Reading a minibinder interface, round by round

The starting design is an 83-residue minibinder that lays two helices against an AMP-binding enzyme from Bacillus, possibly a single domain of it.

Target sequence: QIKIRGYRVELGEVSNQLLEHKNVQQAVVIDQVDSNGKKFLCAYIVVDDEKVMGSIREYLAQKLPEYMIPQYFVKLEKLPLTPNGKIDRKVLPEPKLIEDDKSLN

Starting binder sequence: SLEREEERIRYREKKERYEKLARETRRDIRDDERMIREVEASPDAGSPEGQDELRELRETLELLKRVLRNAERKIREYEALLQ

Predicted structure:
């Protein structure tokens, strides 16, 4: 359980809702801290079809309050485990940079 | 009908995929549980490093148990549809 913008968030509840999706095989939700010290949630998911990535946020929005919805969703081919049976956080991809392709036009 | 038979084939394929995932996840759970026991039995179990290791292993174990429960539930759902 962690706090995001003053709300208590149970990361297991978020991952459970992801697992309820028929095309999500595995999911883990990680709390992270941005360069400004602000906490956010990132979901790492293994899916049957990459097209799920385009709809997964809306799916969660129908099930969870806004403050529990991860800011980023990252597709994995498998959840990485160390030889010792731990989630290998070192090899988890960093979420995409927040919009740096914005046109100044 | 042909439509119902095609549907049953699809359900069986989905069930088999989750059965494979469940088997793999059970192996990962056993490995994680073994490592927890090894760290708990070590002389360093009480150190900050040992406690950090146990926390990470327990967090991973809880994740794997959720994956397994979900896979087992989906297996039962598809099995019921095949009745």

On the binder's first helix, Arg17 forms a salt bridge with target Asp48, Leu21 rests on target Gln25 and Gln26, and Asp28 and Met35 meet a target loop at Leu81 and Asn84. On the second, Glu53, Glu56, Leu57 and Thr60 gather around target Lys86, while Asn70 and Lys74 hydrogen-bond to the backbone around target Leu19.

Every structure and outcome here comes from computational prediction, and none has been measured in an experiment. Each round alters the running best binder and is judged against it.

What happens when valine 67, on the second helix, changes to isoleucine?

Result: Predicted affinity is much higher, and Ile67 is carried forward. Valine only grazes target Leu19, Gln25 and Gln26, whereas isoleucine packs against Leu19 and Gln26. Its extra carbon probably fills a gap beside the hydrophobic leucine.

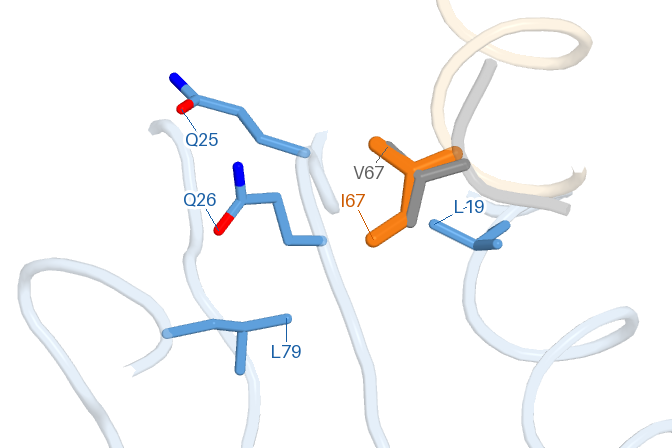
Valine 67 to isoleucine near target Leu19, Gln25, Gln26 and Leu79, with the old side chain gray, the new one orange and target residues blue. Dashes in these pictures mark polar contacts in a single prediction; a bond that most other predictions lack is treated as absent in the text.

What about glutamate 56 to tyrosine together with arginine 73 to asparagine?

Result: The pair is expected to hurt greatly. Glu56 forms a salt bridge with target Lys86, as Arg73 does with target Glu20, and neither neutral replacement can supply that charge. The variant has no reliable predicted pose, and the blame cannot be divided between the substitutions.

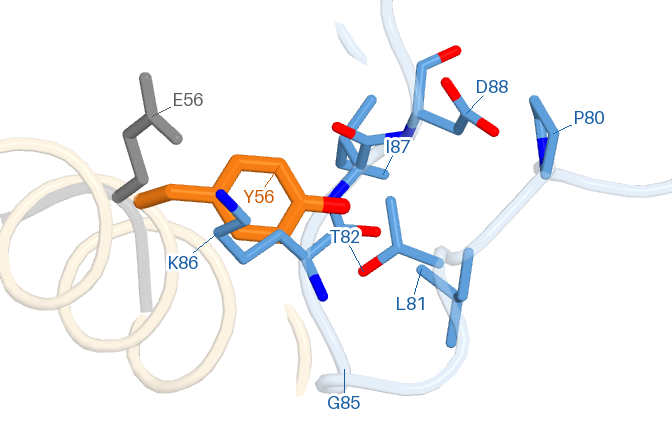
Glutamate 56 to tyrosine, overlaid on the earlier pose, near target Lys86 and its neighbors.

How does the binder fare with leucine 21 to methionine plus asparagine 70 to tryptophan?

Result: Predicted affinity is far lower. Leu21 lies on target Gln25 and Gln26, and Asn70 hydrogen-bonds to the backbone of target Leu19. With both replaced, no dependable pose emerges. A bulky tryptophan may not fit so near the backbone, though the methionine could also contribute.

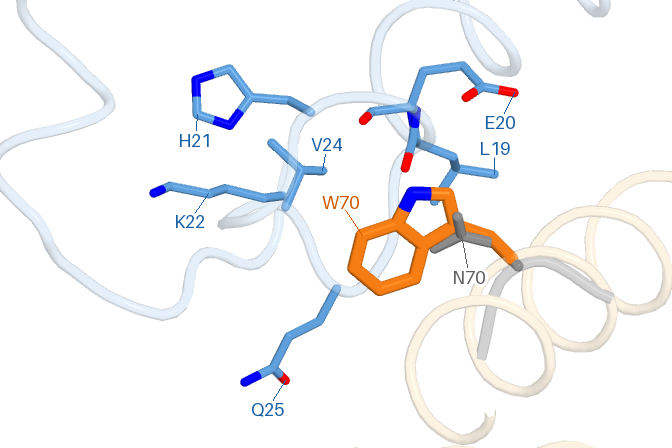
Asparagine 70 to tryptophan, overlaid on the earlier pose, near target Leu19 to Lys22, Val24 and Gln25.

What follows from arginine 17 to glutamine combined with glutamate 53 to arginine?

Result: This is predicted to diminish binding sharply. The first substitution removes the charge paired with target Asp48, and the second puts a positive charge where glutamate paired with target Lys86. Either could explain why the binder can no longer be placed with confidence.

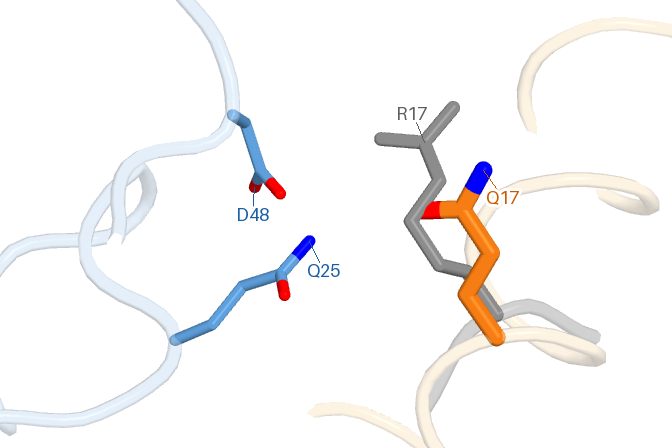
Arginine 17 to glutamine, near target Gln25 and Asp48.

What does glutamate 53 to glutamine do alone?

Result: It is expected to hurt badly, and the pose again becomes uncertain. Glutamine has nearly the shape of glutamate but no charge, which suggests that the salt bridge to target Lys86 matters more than the packing against it.

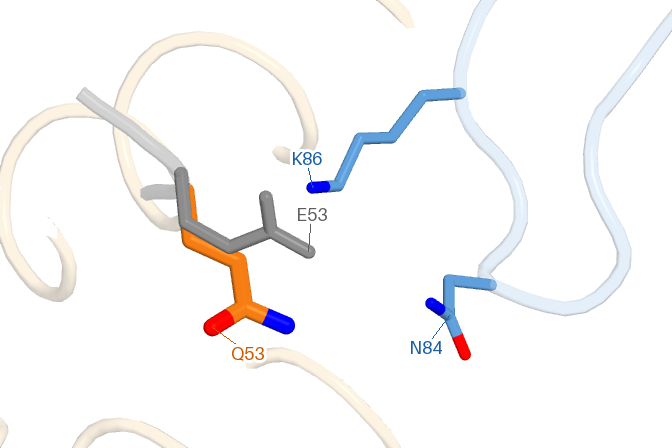
Glutamate 53 to glutamine, near target Asn84 and Lys86.

What is the effect of asparagine 70 to serine?

Result: Predicted affinity is higher, and Ser70 joins the running best. Both residues pack on target Leu19 and hydrogen-bond to its backbone, so the contacts do not explain the gain. The smaller serine may simply make that bond more comfortably.

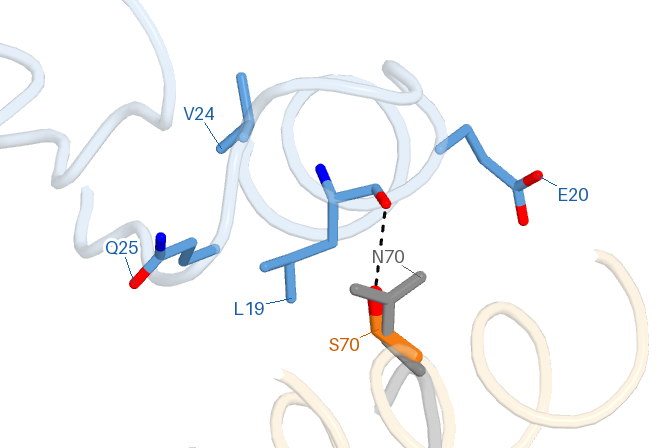
Asparagine 70 to serine, near target Leu19, Glu20, Val24 and Gln25.

How does leucine 21 to proline affect the design?

Result: It is predicted to diminish binding. Leucine covers target Gln25 and Gln26, but proline only brushes Gln25, and binder Arg17 loses its salt bridge to target Asp48. Proline lacks the backbone NH that a helix relies on, so it may distort the first helix.

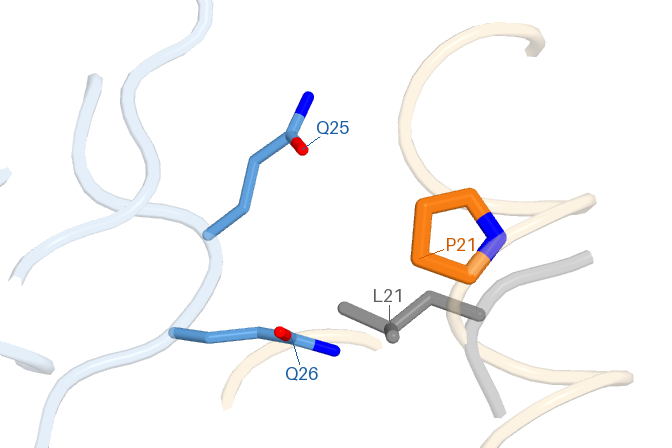
Leucine 21 to proline, near target Gln25 and Gln26.

And if isoleucine 67 goes to phenylalanine?

Result: Predicted affinity is lower. The ring keeps isoleucine's contacts with target Leu19 and Gln26 and also reaches Ala27 and Leu79, but binder Arg66 comes away from target Gly12. Phenylalanine may overfill the space and nudge the helix, so touching more of the target is no guarantee of improvement.

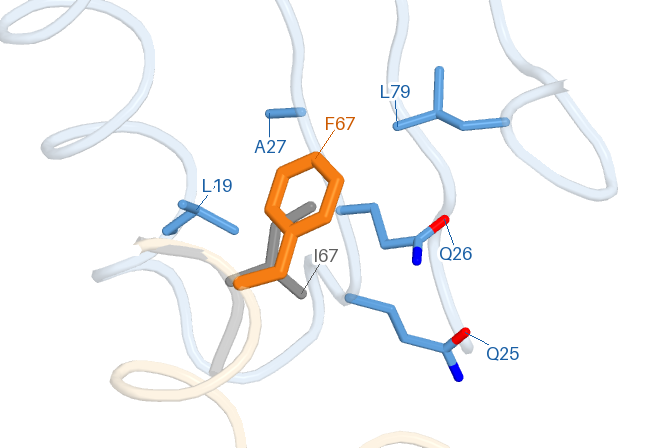
Isoleucine 67 to phenylalanine, near target Leu19, Gln25, Gln26, Ala27 and Leu79.

What comes of arginine 17 to methionine?

Result: The substitution is expected to hurt severely, leaving no trustworthy pose. Methionine is long and flexible like arginine but cannot form the salt bridge with target Asp48, so the positive charge is probably what counts.

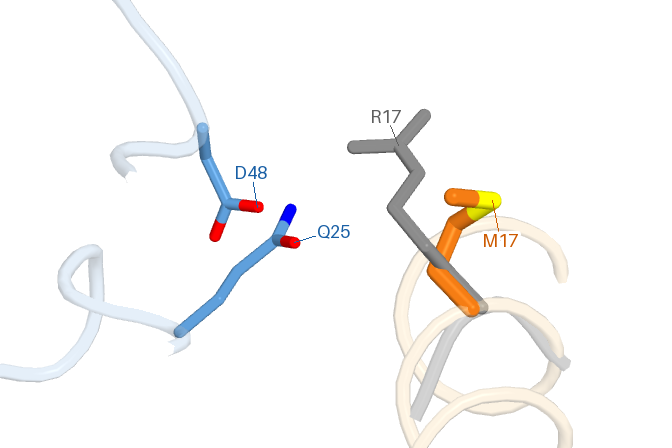
Arginine 17 to methionine, overlaid on the earlier pose, near target Gln25 and Asp48.

Where does serine 70 to threonine lead?

Result: Predicted affinity is much lower. Threonine still packs on target Leu19 but loses serine's hydrogen bond to its backbone. Both side chains carry a hydroxyl, so the added methyl group may keep it from pointing the right way.

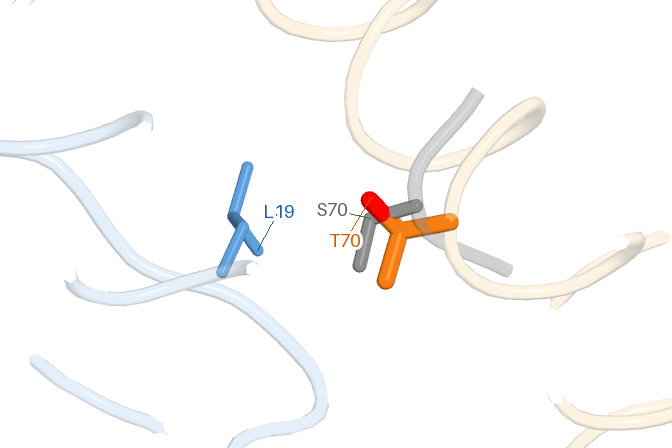
Serine 70 to threonine, beside target Leu19.

How does glutamate 53 to valine turn out?

Result: It is predicted to diminish binding greatly. Short and uncharged, valine gives up the packing and salt bridge with target Lys86 and makes no lasting contact of its own. Binder Arg17, Thr60 and Arg66 also lose their polar links to target Asp48, Ile87 and Asn16, respectively, suggesting that this charge pair steadies the wider interface.

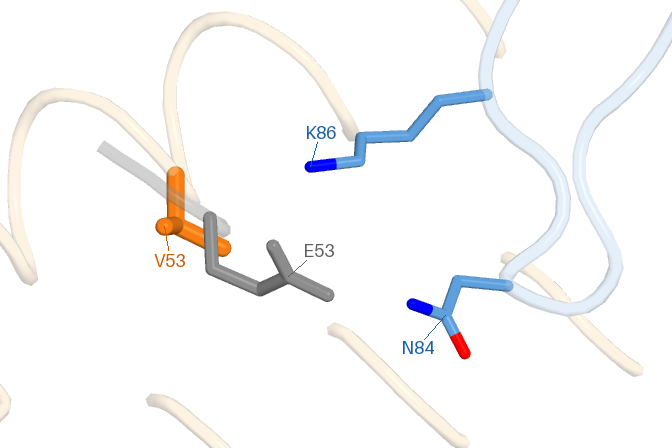
Glutamate 53 to valine, near target Asn84 and Lys86.

What about arginine 73 to methionine?

Result: This is expected to hurt. Arginine pairs with target Glu20 and hydrogen-bonds to the backbone of target Leu19. Nonpolar methionine does neither and has no stable contact with the target, while binder Ser70 stops packing on Leu19. The site appears to favor a positive hydrogen-bond donor.

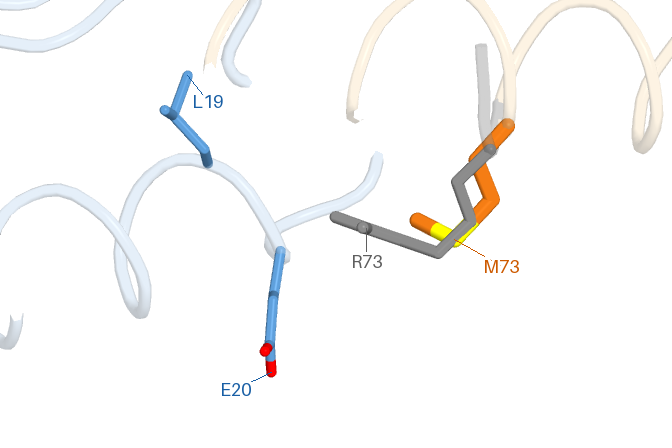
Arginine 73 to methionine, near target Leu19 and Glu20.

What happens with aspartate 31 to asparagine alongside isoleucine 75 to valine?

Result: The pair is predicted to boost binding, and both are carried forward. Asp31, on the first helix, has no steady contact, whereas Asn31 hydrogen-bonds to the backbone of target Pro83, and binder Asp32 now rests on target Gly85. Position 75 makes no steady contact either way. An amide can donate a hydrogen bond to a backbone carbonyl, as a carboxylate cannot. That is a plausible reason for the gain, but neither substitution is tested alone.

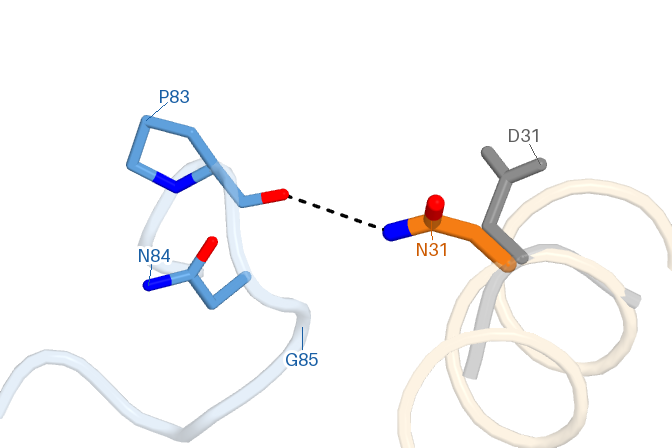
Aspartate 31 to asparagine, near target Pro83, Asn84 and Gly85.

How does glutamate 53 to aspartate compare?

Result: Predicted affinity is essentially unchanged, and the running best keeps Glu53. The shorter aspartate no longer packs on target Lys86 but retains the salt bridge, and binder Leu57 gains contact with target Gly85. Taken with glutamine and valine, this points to negative charge as the main requirement.

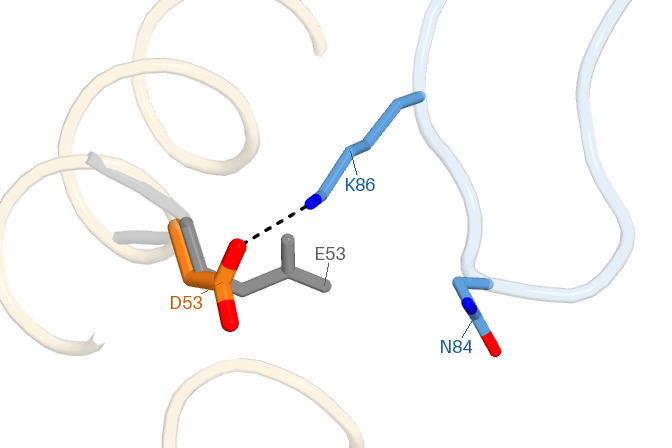
Glutamate 53 to aspartate, near target Asn84 and Lys86.

What if serine 70 returns to asparagine?

Result: The reversal is expected to hurt. This time asparagine packs on target Leu19 without the backbone hydrogen bond that serine makes. Binder Arg73 also loses its bond to that backbone, and binder Arg66 leaves target Gly12. As in the earlier comparison, the smaller residue seems to seat the helix better.

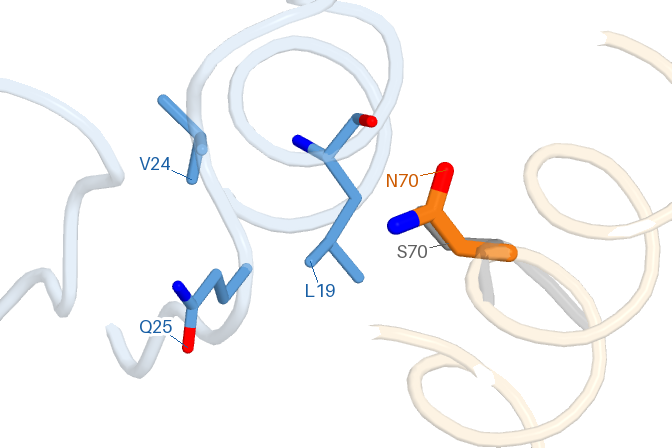
Serine 70 to asparagine, near target Leu19, Val24 and Gln25.

What does lysine 74 to aspartate do?

Result: Predicted affinity is far lower. Lysine hydrogen-bonds to the backbone of target Leu19, His21 and Val24 and packs on Lys22, while aspartate only skims Lys22. Carbonyls at the end of a target helix suit a positive amine and would likely repel a carboxylate. Binder Glu77 gains a salt bridge to target Lys22, but binder Arg17, Asp32 and Arg66 all lose contacts.

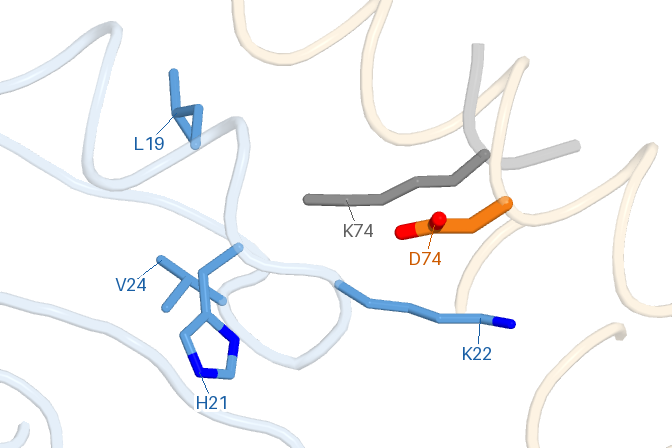
Lysine 74 to aspartate, near target Leu19, His21, Lys22 and Val24.

The overall best design carries valine 67 to isoleucine, asparagine 70 to serine, aspartate 31 to asparagine and isoleucine 75 to valine. Its predicted affinity is far higher than that of the starting design, and its interface is modelled with confidence.

Final binder sequence: SLEREEERIRYREKKERYEKLARETRRDIRNDERMIREVEASPDAGSPEGQDELRELRETLELLKRILRSAERKVREYEALLQ

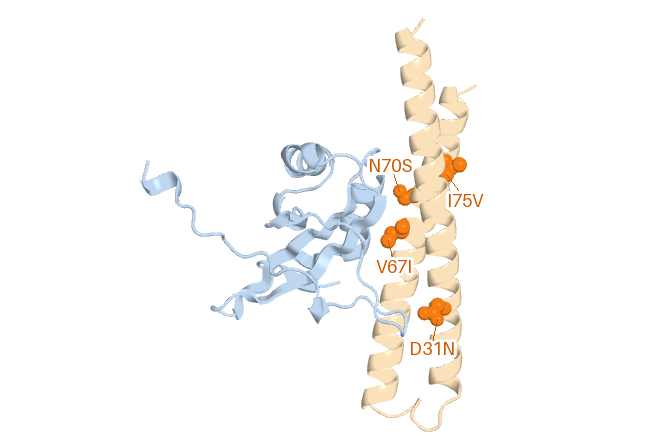
The final complex, with the target pale blue, the binder pale orange and side chains that differ from the start as orange spheres.

For this target, the predictions favor a binder anchored by complementary charges: an acid at position 53 for target Lys86, Arg17 for target Asp48, Arg73 for target Glu20, and Lys74 for the backbone of target Leu19, His21 and Val24. Between these anchors they favor close fit, with a medium-sized hydrophobic isoleucine at 67 against target Leu19 and Gln26, a small hydrogen-bonding serine at 70, and leucine at 21 over target Gln25 and Gln26. A donor such as Asn31 facing target Pro83 and the acidic Glu56 beside target Lys86 also look useful, although the evidence for each comes from paired substitutions.

The predictions argue against neutralizing or reversing the anchor charges, placing proline at 21, using either the smaller valine or the bulkier phenylalanine at 67, and replacing the serine at 70 with something larger.